The target was a MaoC family dehydratase from Opitutae.

Target sequence: MSDFSAYVQIGEGRFRERFGLDFEQFAVGQKFKHRPGVTLSQQDSRDECLDTLNQQMLHFDEQFAAHGEWKKCLMDSTLTTKVVLGMTWKTFAKRVQLLGFDEITLPKPTFGGDTLYAESEILEHAANADTPHAGRVKVRTHGMNQRGEVVAVLVWDALTARQGHDDFTRLNY

Starting binder sequence: MKFEIEIKATSDRDDPLLLELLIEDVKSFAREMVRLAGSPKFERSFVFRPGGYRFDVKVTYEDDDDD

Computed backbone of the complex, before any changes:
């Protein structure tokens, strides 16, 4: 029976999608290109501002922003961060818990109409004594726009399920 | 309940209005981190660098009523 990289065989002629990597498959120095990219609209930013109660006018009010440095609204920082992190999902789908961020750097602004792409590098890979069925992975993720400019650098860590301990396997998903 | 955000801001830029506006983004990150943690206790330090600004942020959350 063939084993497709995108699918796992679960019976005769039956397959399920492969959801991310096991903890054991990660190693320091690996680099992952994430796709698809995501094209954002300025309305996405206004929705994020309303959802998070961020009333900072540079993300929300085009009349106010017209007098600022960029002469238009720029993307809400939490939205840019969430979108870039979200693009990593297919690689890190066996994440049990997002532990948090060490760094959120936004070197350049993002605007409505920009397309974001993401890439990640594994920085740390360690067993976690308190969670024998999951290990800690620290990751640097770069968000880039359609012009090749880095617009986000995220350093984050998470507990990732060991082989056979992910919810997809346990729930026969 | 304890919810503390410690912010240290540094920059080579002299733009106090932009600094004040960026603090709203810091508050948004702090609230979202606590919400996503979903834990009765959360403490994390991180650096947020929008453009030429640097914010060193420490977020502490404790639910005193641990029922």
């Amino acid at each position: 029976m063939s084993d497709f990289s995108a699918y796992v065989q679960i019976g005769e002629g039956r397959f399920r999608e492969r959801f991310g990597l096991d903890f054991e498959q990660f190693a320091v120095g690996q680099k992952f290109k994430h796709r698809p990219g995501v094209t954002l609209s300025q309305q996405d930013s206004r929705d994020e501002c309303l959802d998070t109660l961020n009333q900072q006018m540079l993300h929300f009010d085009e009349q106010f922003a017209a007098h600022g440095e960029w002469k238009k609204c720029l993307m809400d920082s939490t939205l840019t961060t969430k979108v870039v992190l979200g693009m990593t999902w297919k690689t890190f789908a066996k994440r049990v818990q997002l532990l948090g961020f060490d760094e959120i750097t936004l070197p350049k602004p993002t605007f409505g109409g920009d397309t974001l792409y993401a890439e990640s590098e594994i920085l740390e890979h360690a067993a976690n004594a308190d969670t024998p069925h999951a290990g800690r992975v620290k990751v640097r993720t770069h968000g880039m726009n359609q012009r090749g400019e880095v617009v986000a650098v995220l350093v984050w860590d998470a507990l990732t399920a060991r082989q056979g301990h992910d919810d997809f396997t346990r729930l026969n998903y | 309940m304890k919810f503390e955000i410690e912010i240290k801001a540094t920059s080579d830029r002299d733009d106090p209005l932009l600094l004040e506006l960026l603090i709203e983004d810091v508050k948004s990150f702090a609230r979202e981190m606590v919400r996503l943690a979903g834990s009765p206790k959360f403490e994390r330090s991180f650096v947020f660098r929008p453009g030429g600004y640097r914010f060193d942020v420490k977020v502490t959350y404790e639910d005193d009523d641990d029922d």

All structures and binding effects described here were computed, not measured.

## Variant 1: R44Q

R44, on the binder's second strand, formed salt bridges with target D102 and D157, hydrogen-bonded to the backbone of L99 and F101, and packed against G100 and F101. Relative to the starting design, R44Q was predicted to be highly detrimental to binding. No reliable bound structure emerged. Glutamine, shorter and uncharged, probably could not satisfy the acidic pair, and the starting design was kept.

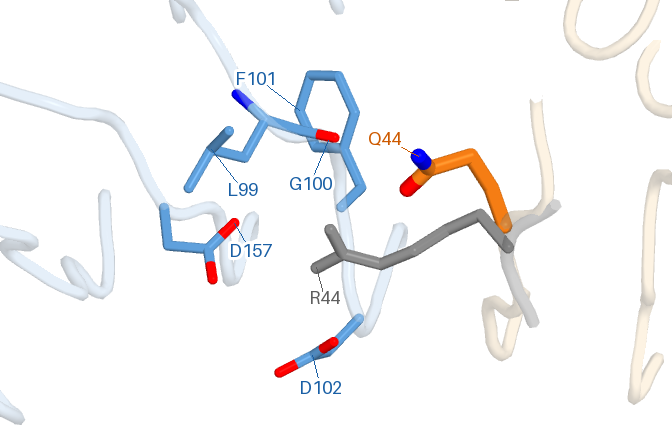
R44Q overlaid on the earlier pose by target L99, F101, D102 and D157, with the old side chain gray, the new one orange and target residues blue. Each close-up shows one of several predicted models, with close polar atoms joined by dashes; only those that persist from model to model count as bonds in the text.

## Variant 2: A37V

A37, late in the binder's helix, had no lasting target contact. The A37V variant was predicted to associate more readily and became the best design so far. V37 made a backbone hydrogen bond to target Q97. Valine's side chain cannot form that bond, so its bulk may have helped by repositioning the end of the helix.

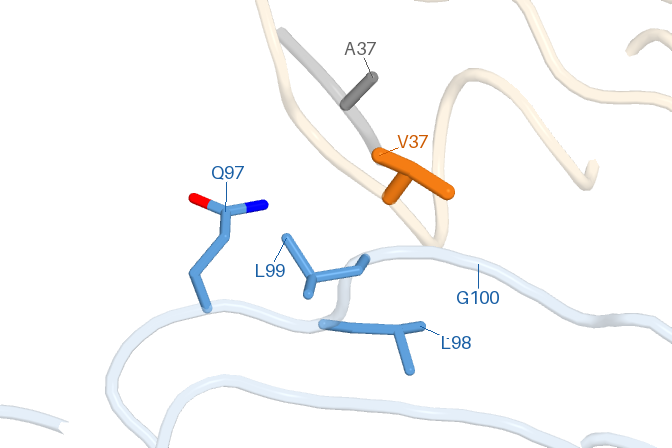
A37V beside target Q97, L98, L99 and G100.

## Variant 3: L21A, E24D, V37L

In the binder's helix, L21 packed against target Q56, L58 and F64 and made a backbone hydrogen bond to Q56. E24 also touched Q56, and V37 bonded to Q97. Once L21A, E24D and V37L were introduced, the modelled interaction weakened sharply. The complex could not be modelled reliably. Lost packing at position 21 was one plausible cause, but the effects were inseparable.

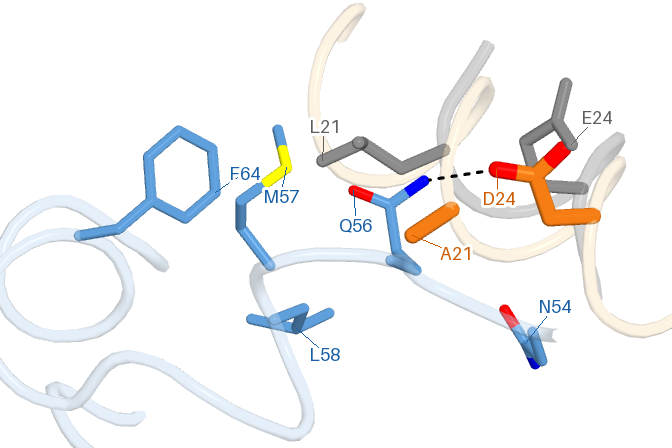
L21A and E24D near target Q56, L58 and F64.

## Variant 4: L21Y, R35H, R44N

Binder L21 lay against target Q56, L58 and F64, helix residue R35 sat near the like-charged target K82, and R44 paired with the target aspartates. L21Y, R35H and R44N made predicted binding much weaker. No dependable pose was found. Losing R44 might alone have sufficed, leaving the other replacements hard to judge.

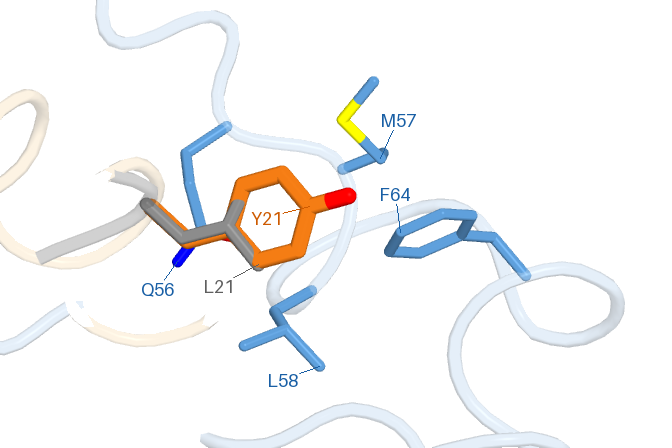
L21Y near target Q56, L58 and F64.

## Variant 5: E32L

Binder helix residue E32 formed a salt bridge with target K82 but lay near the acidic target E48. For E32L, the prediction was essentially no change in affinity. L32 packed against target T78 and K82, and binder L36 shifted from K82 to target L98. New packing and relief of repulsion perhaps offset the lost salt bridge. The replacement was not retained here.

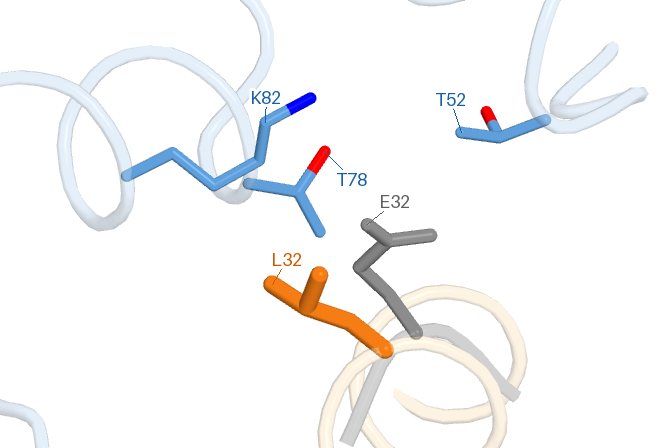
E32L beside target T52, T78 and K82.

## Variant 6: R13H, E24L, R49N

Binder loop residue R13 formed a salt bridge with target E69, and E24 touched target Q56. Strand residue R49 packed on target T105 and paired through its backbone with I104 and L106. Together, R13H, E24L and R49N were predicted to be detrimental to binding. L24 and N49 preserved their predecessors' contacts, whereas H13 lost E69, making that salt bridge the likeliest cost.

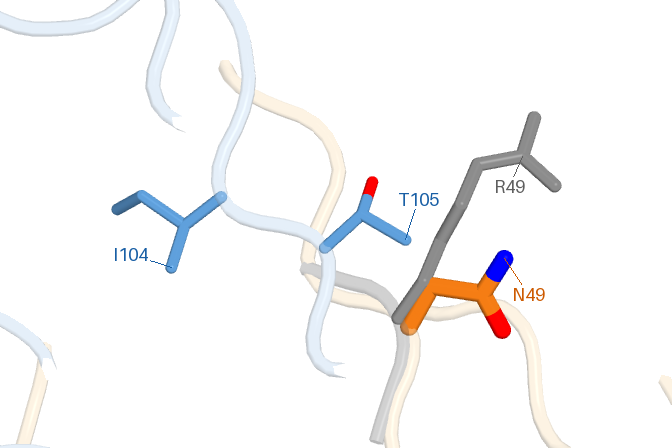
R49N beside target I104 and T105.

## Variant 7: R35P

Binder R35 lay close to the positive charge of target K82. The R35P variant was expected to associate far less readily than the best design so far. It had no credible bound pose. Proline lacks the amide hydrogen that a helix needs, so distortion probably outweighed any relief of repulsion.

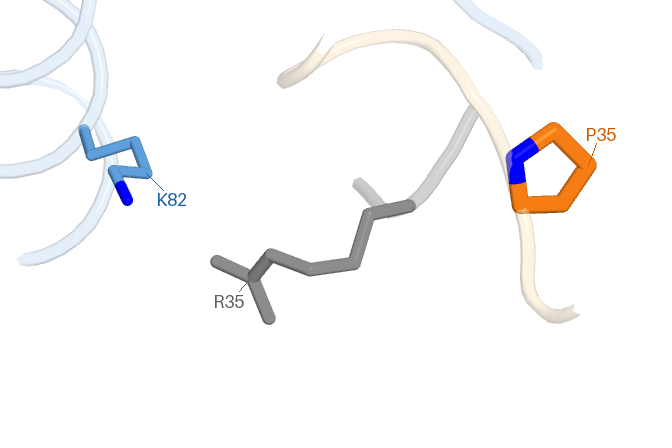
R35P overlaid on the earlier pose near target K82.

## Variant 8: F29Y, R44S, V47G

Binder helix residue F29 packed against target S77, T78, T81 and I104. R44 engaged the target aspartates, and the V47 backbone paired with target D102 and I104. With F29Y, R44S and V47G introduced, the computed interaction weakened greatly. Its geometry remained uncertain. Serine removed the charge at position 44, and flexible glycine may have loosened the strand, while tyrosine's effect could not be separated.

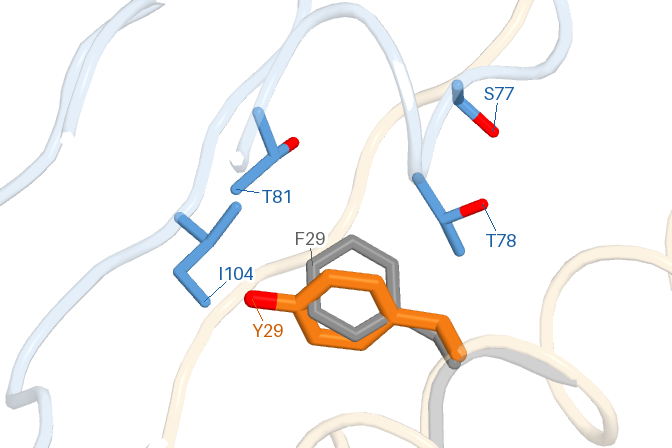
F29Y among target S77, T78, T81 and I104.

## Variant 9: D25P, E32K, R44L

Binder helix residue D25 hydrogen-bonded to target N54, Q56 and H59, while E32 paired with target K82 and R44 with D102 and D157. D25P, E32K and R44L made expected binding far weaker. No trustworthy complex resulted. Each was a plausible liability: proline within a helix, lysine facing lysine, and leucine facing acids.

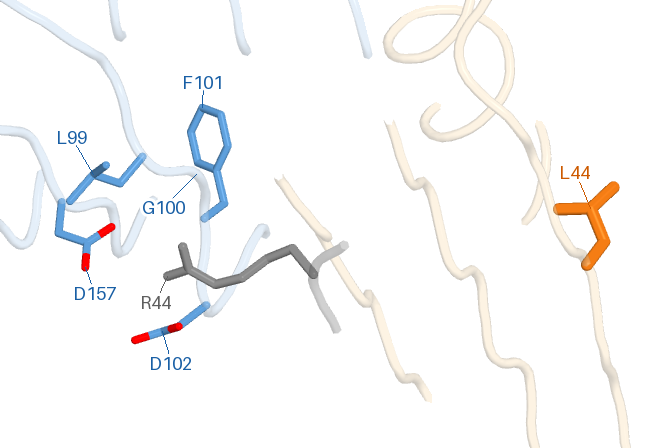
R44L overlaid on the earlier pose near target D102 and D157.

## Variant 10: L21I, D25E, R31M

Binder L21 and D25 contacted the target region around Q56, and helix residue R31 hydrogen-bonded to the backbone of target T52 and L53. The predicted outcome of L21I, D25E and R31M was a loss of affinity. I21 lost target F64 and the Q56 backbone bond, E25 exchanged Q56 for S77, and M31 made no lasting contact. Any of these losses could have contributed.

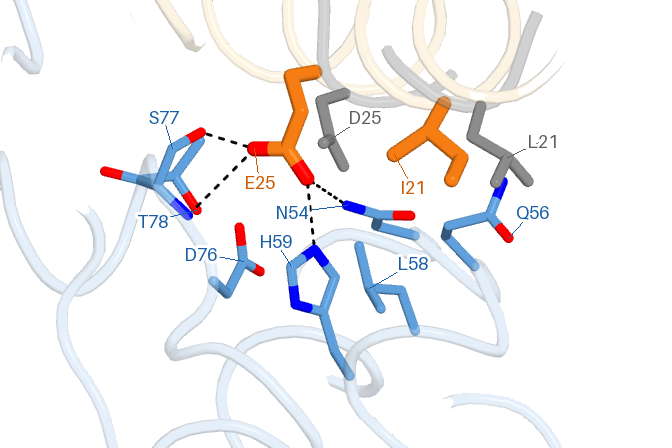
D25E and L21I near target N54, Q56, L58, H59 and S77.

## Variant 11: L21E, R35F, S45D

Binder L21 packed on target Q56, L58 and F64, R35 neighboured K82, and strand residue S45 grazed target F101 and D102. L21E, R35F and S45D were predicted to hinder binding. E21 kept only its packing on Q56, F35 had no stable partner, D45 merely brushed F101, and binder D25 traded target H59 for S77. Glutamate probably suited the nonpolar patch poorly.

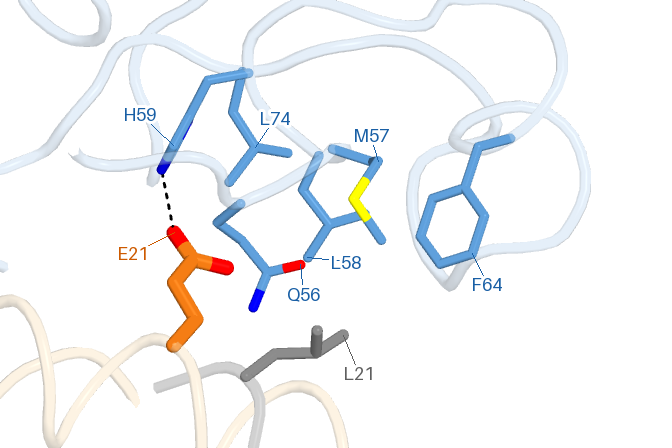
L21E near target Q56, L58, H59 and F64.

## Variant 12: F29N, E32L, S45N

Binder F29 rested on target S77, T78, T81 and I104, E32 paired with K82, and S45 lay at the interface's edge. The variant carrying F29N, E32L and S45N was predicted to associate far more readily and became the best design so far.

N29 hydrogen-bonded to target S77 and T81, L32 packed against T78, T81 and K82, and N45 remained peripheral. Binder L36 packed on target L98 and F101, although R31 lost its hydrogen bonds. Since E32L alone had been neutral, the gain apparently required the other replacements. Plausibly, a small amide suited the target's hydroxyl groups and let the helix settle closer.

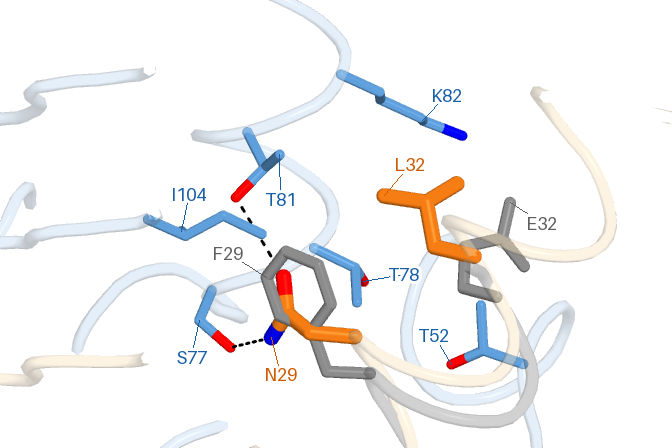
F29N and E32L beside target S77, T78, T81 and K82.

## Variant 13: L21Q

Binder L21 still packed against target Q56, L58 and F64. Once L21Q was introduced, the predicted interaction weakened. Q21 kept Q56 and F64 but lost L58. This isolated replacement suggested that leucine's nonpolar side chain suited the site better than an amide.

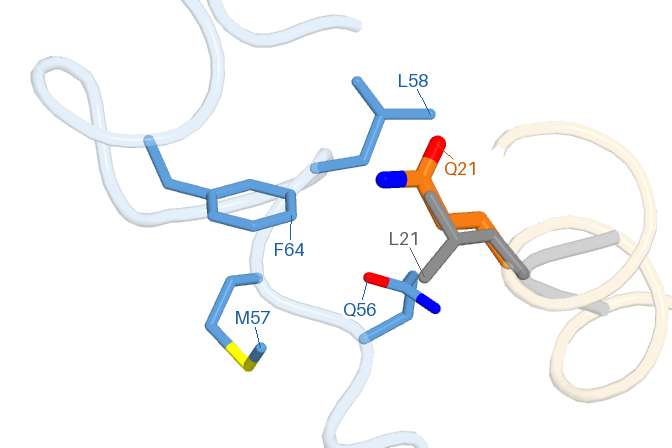
L21Q beside target Q56, L58 and F64.

## Variant 14: S39A

S39, in the loop after the binder's helix, had no persistent target contact. S39A made predicted binding no different. A39 also stayed clear of the target, which probably explained the tolerance. Serine was kept.

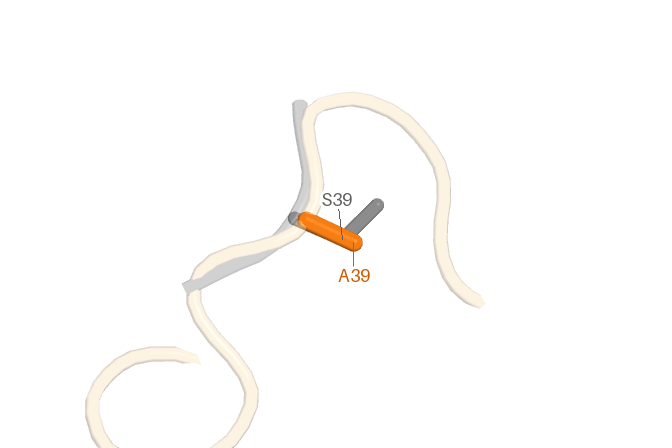
S39A, with no target residue close enough to be drawn.

## Variant 15: S28H, R31D, R44T

Binder helix residue S28 packed on target N54, R31 grazed T52, and R44 bridged D102 and D157. For S28H, R31D and R44T, a large loss of affinity was predicted. H28 packed on target T52 and N54, and D31 had no steady partner. T44 kept only a hydrogen bond to the target F101 backbone, again implicating the missing salt bridges.

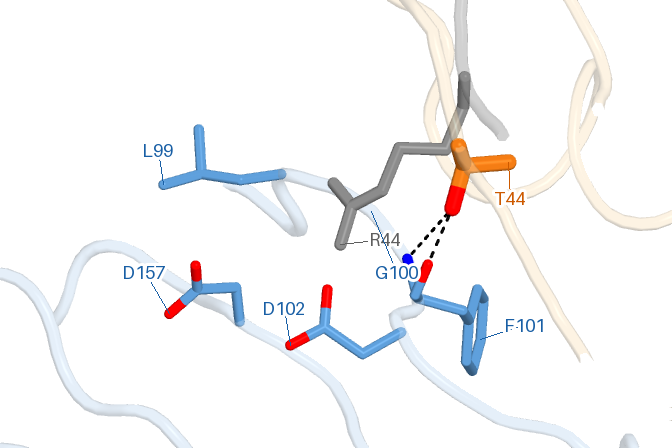
R44T near target F101, D102 and D157.

## Variant 16: N29V, R31L, R44E

Binder N29 hydrogen-bonded to target S77 and T81, R31 skirted T52, and R44 paired with the aspartates. N29V, R31L and R44E were predicted to be severely detrimental to binding. V29 lost the hydrogen bonds, L31 had no lasting contact, and E44 placed a negative charge beside target D102. Repulsion probably compounded the loss of polar contacts.

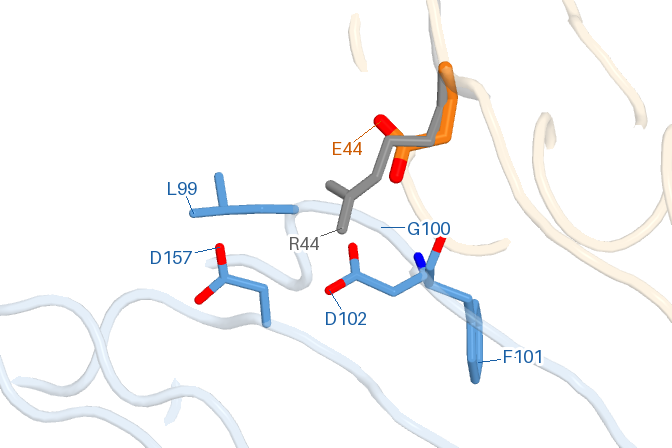
R44E near target D102 and D157.

## Variant 17: L21M, N29Q, F48L

Binder L21 packed around target L58, N29 bonded to S77 and T81, and strand residue F48 covered target I104 and L106. The L21M, N29Q and F48L variant was expected to associate less readily. M21 kept its packing but lost the Q56 backbone bond, and Q29 still bonded to both hydroxyls. L48 lost target L106, as did the binder G51 backbone, suggesting that the aromatic ring helped seat the strand.

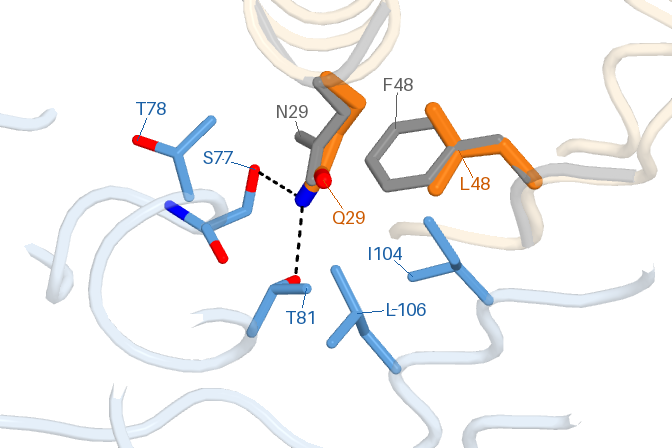
N29Q and F48L near target S77, T81, I104 and L106.

## Variant 18: D25E, S28A, P50S

Binder D25 hydrogen-bonded to target N54 and H59, S28 packed on N54, and strand residue P50 grazed target L106. Once D25E, S28A and P50S were introduced, the modelled interaction strengthened, and all three were carried forward.

E25 additionally bonded to target Q56 and S77, while A28 and S50 made only glancing contacts. Binder R49 gained a salt bridge with target E103 and a hydrogen bond to T105, although L21 left L58 and F64. Glutamate's reach or proline's removal may have helped, but neither was isolated, and D25E had also appeared in the less favorable variant 10.

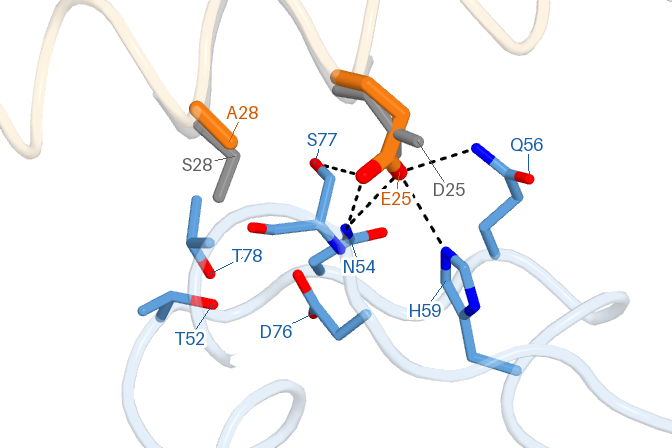
D25E and S28A near target N54, Q56, H59, S77 and T78.

## Variant 19: K2R

K2, on the binder's first strand, had no stable target contact. K2R left predicted binding about the same and was not adopted. R2 likewise stayed off the interface and preserved the charge. Contacts shifted around binder L21 and E25, with no evident link to the replacement.

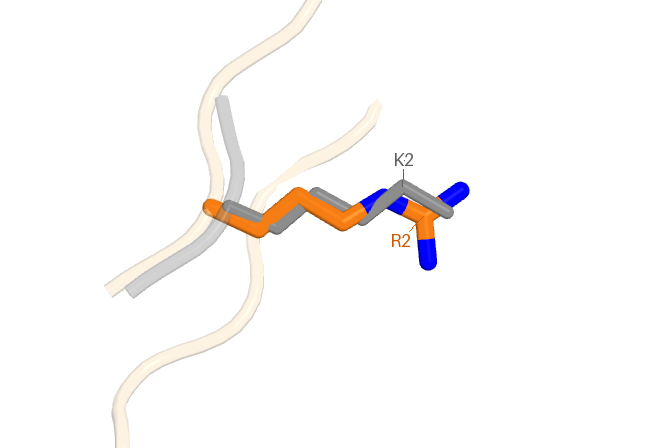
K2R, with no target residue within drawing range.

## The final design and the target's preferences

Variant 18 was the best overall, with a confidently modelled interface and far better predicted binding than the start. It carried D25E, S28A, F29N, E32L, A37V, S45N and P50S.

Final binder sequence: MKFEIEIKATSDRDDPLLLELLIEEVKANARLMVRLVGSPKFERNFVFRSGGYRFDVKVTYEDDDDD

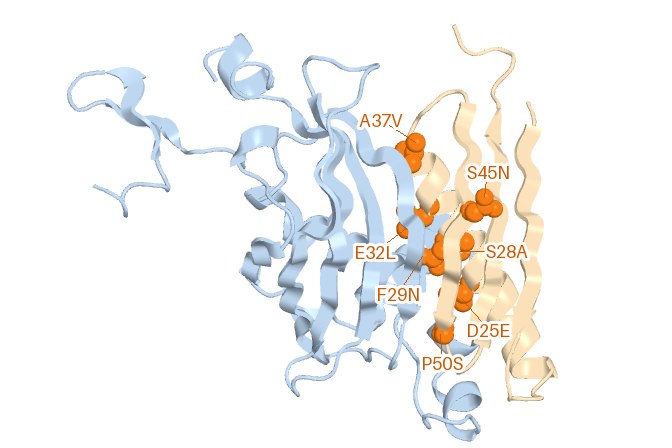
The final complex, with the target pale blue, the binder pale orange and side chains differing from the start shown as orange spheres.

The predictions most clearly favored arginine at binder position 44, facing target D102 and D157. Every variant lacking it fared far worse, though only R44Q was tested alone. Along the same strand, they favored backbone pairing through V47 and R49, with F48 covering target I104 and L106.

On the binder's helix, they favored leucine at 21 beside target Q56, and valine at 37 by Q97 and L98. Within combinations, they favored glutamate at 25 for target N54, Q56, H59 and S77, asparagine at 29 for S77 and T81, and leucine at 32 against T78 and T81. Binder M33 and L36 supplied nonpolar packing on target F101, and R13 a salt bridge to E69.

The predictions argued against proline within the helix, polar replacements at 21, and neutral or acidic residues at 44.